Designing a nanobody against mercuric reductase

The target is mercuric reductase from Actinomycetes, possibly a single domain of it: MAKSKPRALRLQVQGMSCIGCEQRIGTALRRLDGVVEASADHLTGEVRVRFDPTGTDRGALVERIVLAGYTVEADNATDTNIDTDNDSVPVERGDR

The starting nanobody, numbered sequentially along its chain, is: EVQLVESGGGLVQAGGSLRLSCVASGIDVENSGLAWYRQPPGNERDWVATIIRDQKVSADSVKGRFTVSRDNAKNTLYLQMNSLEPEDTATYYCWDFRHKIWGQGTLVTVSS

A model of the two together, with the target as the first chain:
């Protein structure tokens, strides 16, 4: 299978109160095959994920965050490709 | 053994509505993270909606048109689909995140 380019996703997450929450969310997301990078900011509530779309998807990422005890707001985040060429143009960028 | 069985698919005209069901056995839908995915003909499987605990989230492409829900007494996950469009044509699957199992799928065809 040809390698797909990583995709970027930003989510607004409620319930993060400390740096420990950032680490818990990051660890939970990185357990999914296909996650390249994951970070969380408890001050803004923003979670950023870079992932291989052949290995995982937004539904799985959201499930991991909610299972860890947090609430994901409606996805208003832009699904931004960070490469110049997107080998998969996803419909999950519905606000675009 | 965990099993998920989808039903409710069929042929519907654009603008119409359908409700899909996913009957679960071997798990309690109340305490499970469950999702609907769909696979359009010739395309990859796409996420549609997730329900876990008291939270529902859905893909932007179906937001406002599709609603995921469950009936704990019937151990059944539902997907209410309104304002259907031809691009919603796909085989719809339910998914259990914990056990990583799919149902067999139910075909929805939306005609123009």
């Amino acid at each position: 299978m040809a390698k797909s380019k990583p995709r970027a996703l930003r989510l607004q997450v409620q319930g993060m109160s400390c740096i420990g929450c950032e680490q818990r969310i990051g660890t939970a997301l990185r357990r999914l095959d296909g996650v390249v990078e994951a970070s969380a900011d408890h001050l803004t509530g923003e979670v950023r994920v870079r992932f291989d779309p052949t290995g995982t998807d937004r539904g799985a990422l959201v499930e991991r965050i909610v299972l860890a005890g947090y609430t994901v707001e409606a996805d208003n985040a832009t699904d931004t490709n960070i490469d110049t060429d997107n080998d998969s143009v996803p419909v999950e960028r519905g606000d675009r | 053994e965990v099993q998920l069985v989808e039903s409710g698919g069929g042929l519907v005209q654009a603008g119409g509505s359908l409700r899909l069901s996913c009957v679960a056995s071997g798990i309690d839908v109340e305490n499970s993270g469950l999702a609907w995915y769909r696979q359009p003909p010739g395309n990859e499987r796409d996420w549609v909606a997730t329900i876990i605990r008291d939270q529902k989230v859905s893909a932007d492409s179906v937001k406002g048109r599709f609603t995921v829900s469950r009936d704990n007494a019937k151990n059944t996950l539902y997907l209410q689909m309104n304002s259907l469009e031809p691009e919603d044509t796909a085989t719809y699957y339910c998914w259990d995140f914990r056990h990583k199992i799919w149902g067999q799928g139910t075909l929805v065809t939306v005609s123009s």

All structures and binding effects here come from computation, not measurement.

Round 1. Ile52Val shortens a CDR2 residue that packs against the target's helical Glu63, Val66 and Leu67. Predicted binding is improved, and the replacement is kept. Valine touches the same residues, while the binder's Lys63 gains contact with target Asp75 and its Arg53 loses a hydrogen bond to the Val66 backbone. The smaller side chain may fit more comfortably, though the contacts give no clear explanation.

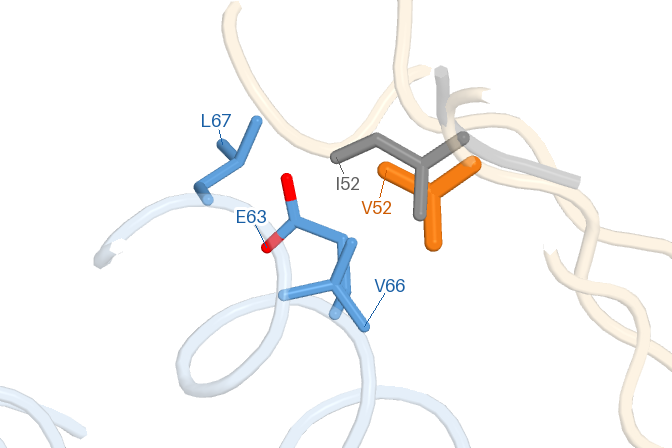
Ile52Val beside target Glu63, Val66 and Leu67, with the old side chain gray, the new one orange and target residues blue. The close-ups each come from a single predicted structure, whose polar contacts are dashed; the discussion ignores those that don't recur across predictions.

Round 2. Ala59Phe enlarges a CDR2 residue that only grazes target Arg58. Predicted affinity falls, so alanine stays. The ring packs on Arg58 and binder Val57 reaches target Val72, but binder Ser58 loses its backbone hydrogen bond to Arg58 and Trp47 leaves target Asp57. The added bulk seems to unsettle its neighbors.

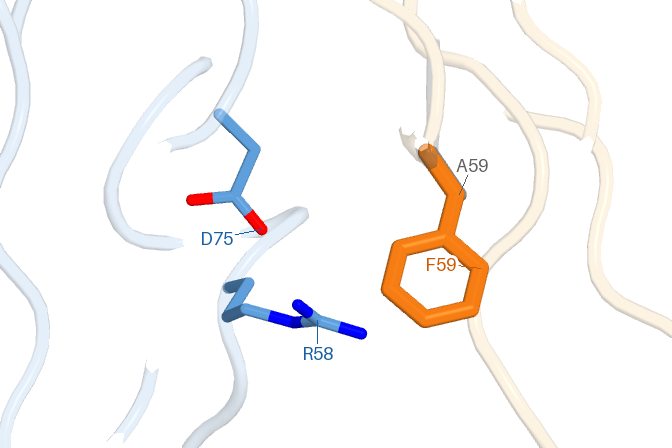
Ala59Phe near target Arg58 and Asp75, with the old binder laid onto the new pose.

Round 3. Thr50Lys puts a long, charged side chain in CDR2, where threonine just brushes target Gly59. Predicted binding is far weaker than for the best design so far, and the replacement is dropped. No reliable pose emerges; there may be too little room for lysine against the helix.

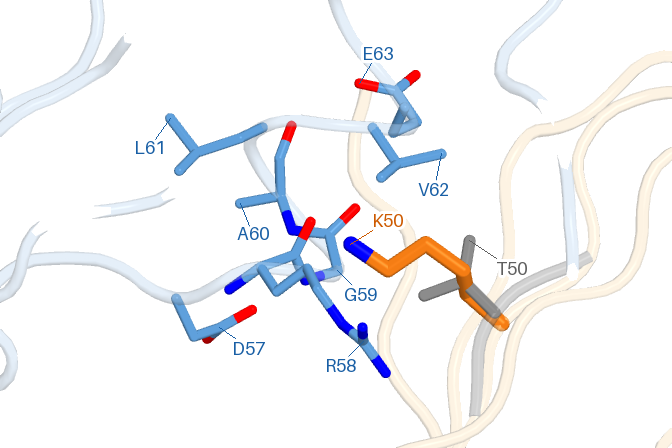
Thr50Lys laid onto the earlier design's pose, with target residues Asp57 through Glu63.

Round 4. Phe97His alters the CDR3 ring that rests on target Gly59, Ala60 and Glu63. The variant is a poorer predicted binder and is set aside. Histidine hydrogen-bonds to Glu63 and still touches Ala60, but leaves Gly59. The pose shifts, bringing new hydrogen bonds from binder Gly33 and Trp95 while breaking the one from Ser58. A smaller, more polar ring probably covers this patch less well.

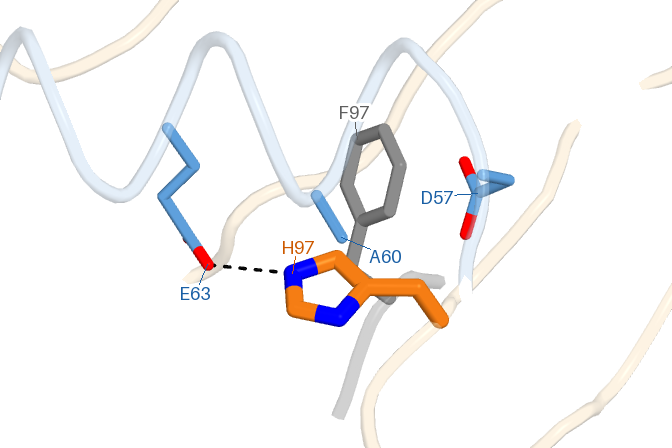
Phe97His with target Asp57, Ala60 and Glu63, the old binder laid onto the new pose.

Round 5. Phe97Tyr adds a hydroxyl to the same ring over target Gly59, Ala60 and Glu63. Predicted affinity rises, making this the best design so far. Tyrosine retains the packing and hydrogen-bonds to the Gly59 backbone, and binder Arg53 regains its bond to Val66. The likely benefit is a polar anchor added without giving up aromatic surface.

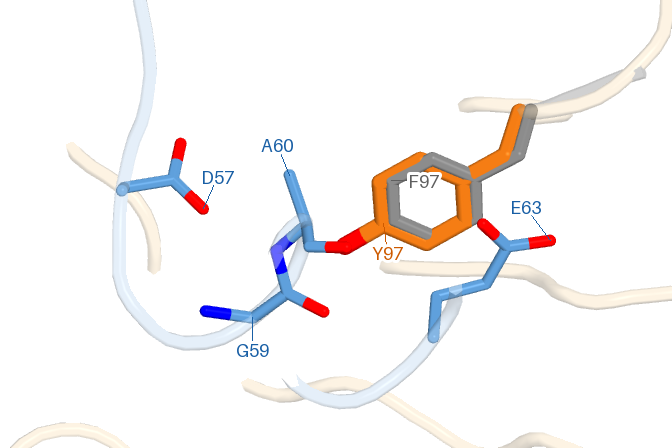
Phe97Tyr with target Asp57, Gly59, Ala60 and Glu63.

Round 6. Val57Tyr enlarges a CDR2 residue that packs on target Val62. Predicted binding is stronger, and the tyrosine is carried forward. It spans Val62 and Val66 on the helix and Val72 and Ala74 in the adjoining loop, and takes over from binder Gln55 in hydrogen-bonding to the Val72 backbone. Binder Arg53 also bonds to the Leu67 backbone. The ring appears to fill a nonpolar patch that valine only partly reaches.

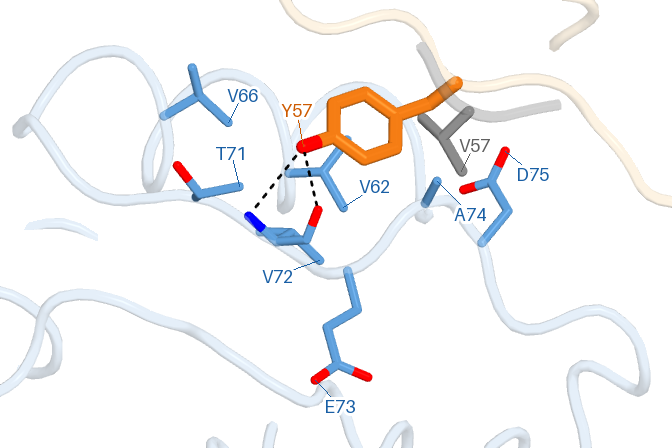
Val57Tyr with target Val62, Val66 and Thr71 through Asp75.

Round 7. Thr50Gln lengthens the threonine that now lightly touches target Gly59 and Glu63. This is predicted to be severely damaging and is discarded. As with lysine, the binder cannot be placed with confidence. Glutamine is neutral, so length seems a likelier problem than charge.

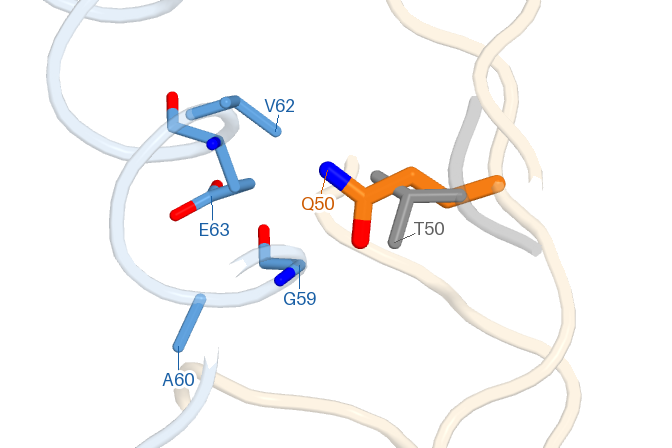
Thr50Gln laid onto the earlier design's pose, with target Gly59, Ala60, Val62 and Glu63.

Round 8. Tyr97Asn removes the ring that covers target Gly59, Ala60 and Glu63 and bonds to the Gly59 backbone. Predicted binding is greatly reduced, so tyrosine remains. Asparagine touches only Glu63, forming a hydrogen bond with it, and binder Arg53 loses its bond to Leu67. Together with histidine, this suggests that bonding to Glu63 cannot make up for lost coverage of the helix.

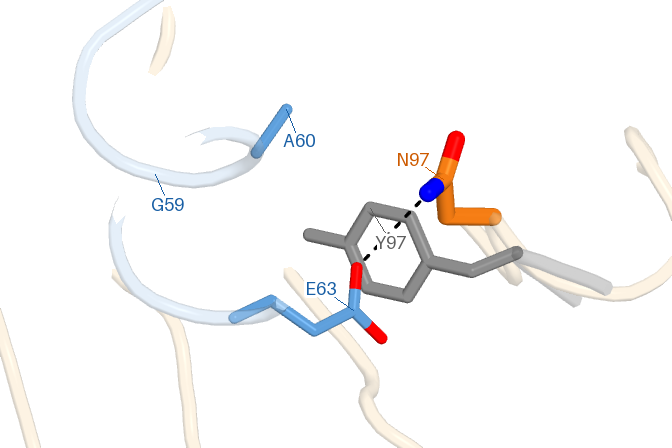
Tyr97Asn with target Gly59, Ala60 and Glu63.

Round 9. Tyr57Trp widens the ring that lies on target Val62, Val66, Val72 and Ala74 and bonds to the Val72 backbone. Predicted affinity falls, and the replacement is not kept. In a shifted pose, tryptophan holds the valines but loses Ala74 and the hydrogen bond. Binder Gln55 picks up the bond to Val72, while Arg53 lets go of Leu67. The fused ring may be the wrong shape to pack and bond at once.

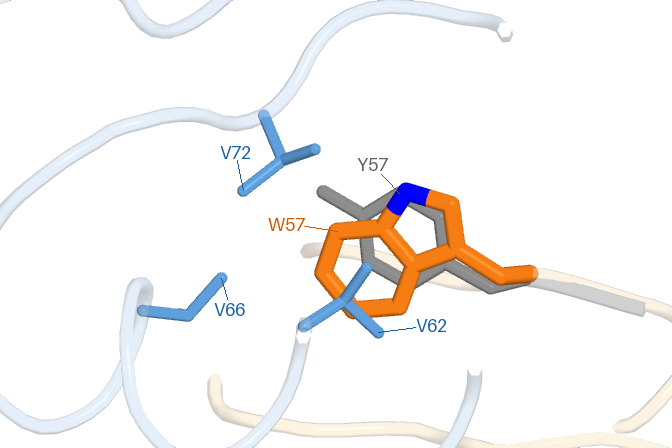
Tyr57Trp with target Val62, Val66 and Val72, the old binder laid onto the new pose.

Round 10. Ser58Arg changes the CDR2 residue whose backbone hydrogen-bonds to target Arg58. Predicted binding is essentially unchanged, and serine stays. The new arginine only skims the target's Arg58 and the bond disappears, but binder Lys63 forms a salt bridge with target Asp75. The loss and gain may offset each other.

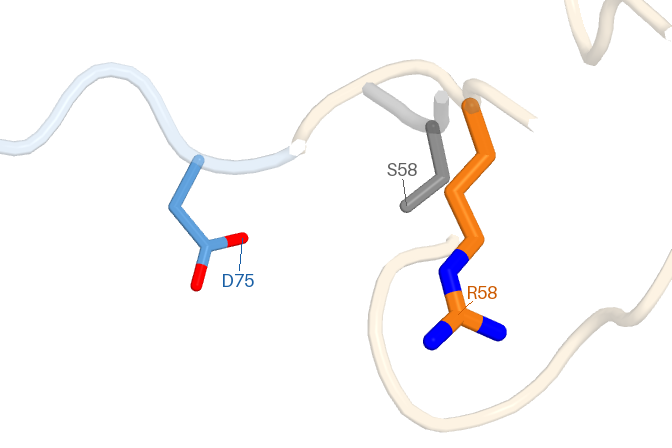
Ser58Arg with target Asp75.

Round 11. Lys56Val removes a CDR2 charge in faint contact with target Asp75. It is predicted to be tolerated but is not adopted. Valine has no steady target contact; the pose shifts, with binder Thr50 packing on Glu63 and binder Lys63 pairing with Asp75. The original lysine probably contributes little.

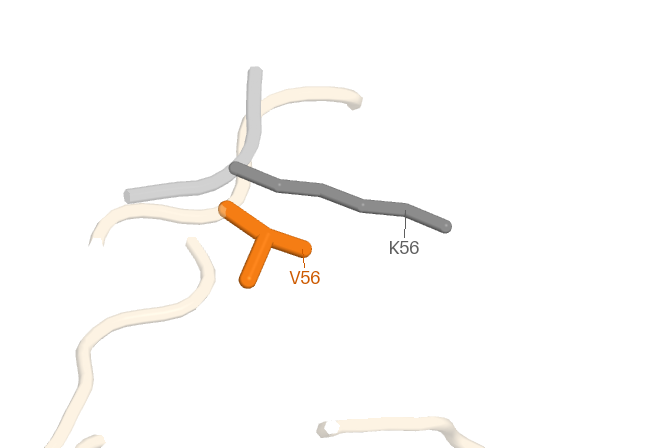
Lys56Val, with no target residue close enough to be drawn.

Round 12. Ser58Asp introduces a negative charge at the residue whose backbone bonds to target Arg58. Predicted affinity holds level, and serine is retained. The bond survives a shift in pose, and binder Gln55 gains contact with target Thr71. No salt bridge to Arg58 appears, which may be why the charge adds nothing.

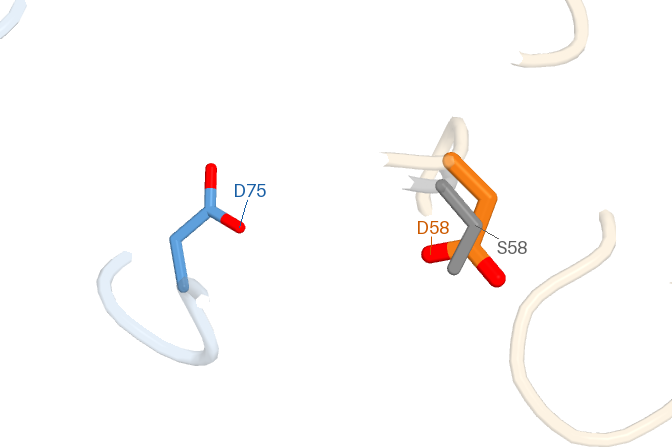
Ser58Asp with target Asp75.

Round 13. Tyr57His shrinks the ring that bridges target Val62, Val66, Val72 and Ala74. The variant is about as good a predicted binder, and the tyrosine design remains the best so far. Histidine loses Val66 but keeps the other packing and the bond to the Val72 backbone. Binder Gln55 adds contact with Thr71 and bonds to the Tyr70 and Val72 backbones, perhaps compensating for the smaller ring.

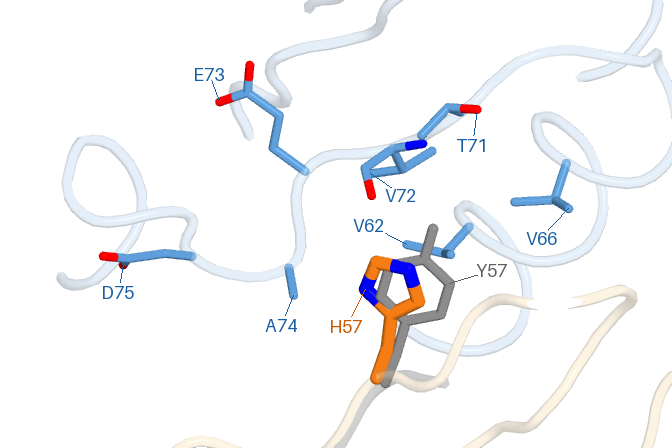
Tyr57His with target Val62, Val66 and Thr71 through Asp75.

Round 14. Lys100Ile makes a charged CDR3 residue with no steady target contact hydrophobic. Predicted affinity falls sharply, and lysine is kept. The pose shifts, yet isoleucine makes no lasting contact either, so the contacts do not explain the loss. An effect on CDR3 shape or long-range attraction is possible.

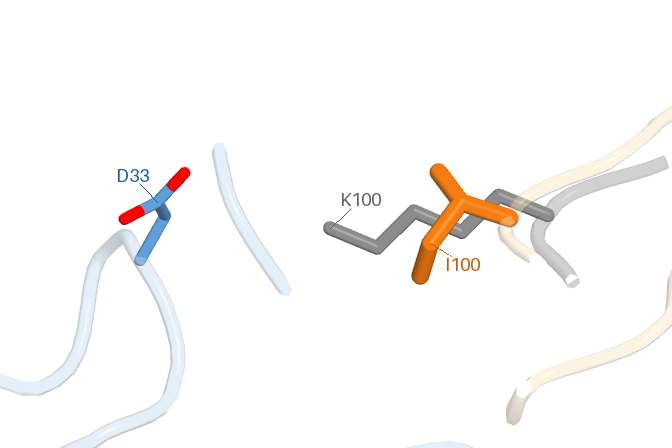
Lys100Ile with target Asp33.

Round 15. Val52Thr swaps a methyl for a hydroxyl in the residue now packed on target Glu63 and Val66. Predicted binding is much weaker, so valine stays. No dependable pose is found. Since threonine and valine are similar in shape, this site probably needs a nonpolar side chain.

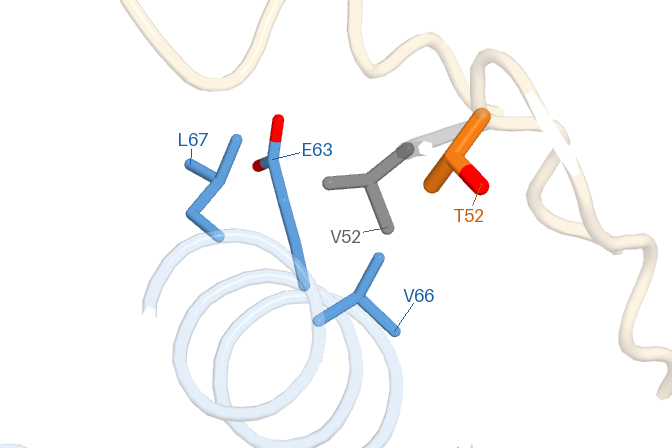
Val52Thr with target Glu63, Val66 and Leu67.

Round 16. Ser58Asn places an amide on the residue whose backbone bonds to target Arg58. Predicted binding is about the same, and the replacement is not taken up. The bond persists, as expected of a main-chain contact that depends little on the side chain.

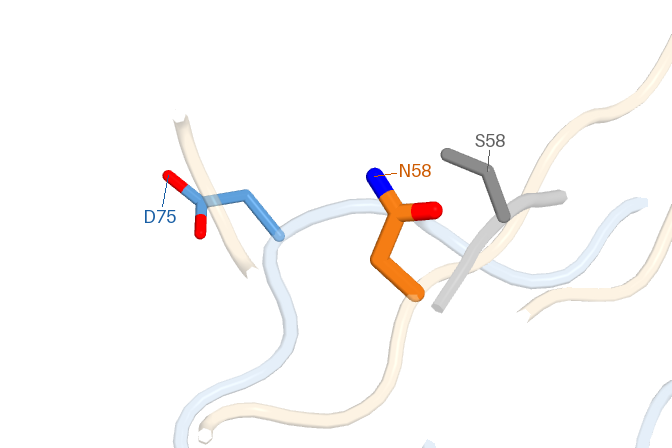
Ser58Asn with target Asp75.

The best design overall comes from round 6 and combines Ile52Val, Phe97Tyr and Val57Tyr. It is a far better predicted binder than the start, with a moderately confident interface: EVQLVESGGGLVQAGGSLRLSCVASGIDVENSGLAWYRQPPGNERDWVATIVRDQKYSADSVKGRFTVSRDNAKNTLYLQMNSLEPEDTATYYCWDYRHKIWGQGTLVTVSS

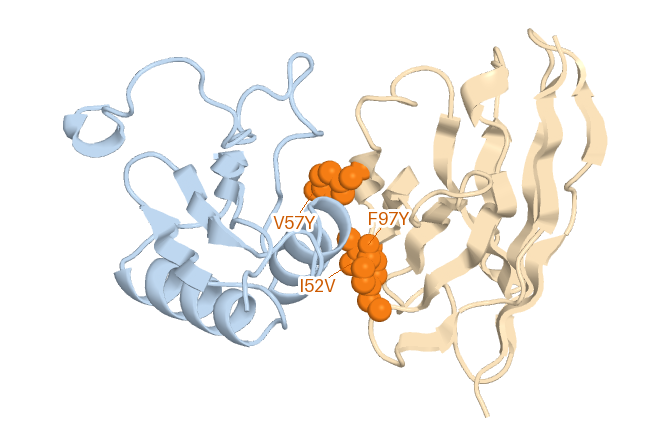
The final complex, with the target pale blue, the binder pale orange and side chains that differ from the start as orange spheres.

Against this target, the predictions favor covering the helix from Arg58 to Leu67 and the following loop, with hydrogen bonds to the target's backbone. Binder position 97 does best with tyrosine, which covers Gly59, Ala60 and Glu63 and bonds to Gly59. Position 57 suits tyrosine or histidine, each reaching Ala74 and bonding to Val72. Position 52 prefers a compact, nonpolar valine against Val66. Around these, the modelled interface uses binder Tyr37 on target Asp57, Trp47 on Asp57 through Gly59, Asp60 in a salt bridge with Arg58, and Arg53 on the Val66 and Leu67 backbones, though none of these binder residues is varied here.

Binder positions 56 and 58 tolerate the replacements tried without predicted gain. The predictions argue against long side chains at 50, a hydroxyl at 52, tryptophan at 57, a bulky ring at 59 and smaller polar residues at 97. They also favor keeping Lys100, despite its lack of steady contact with the target.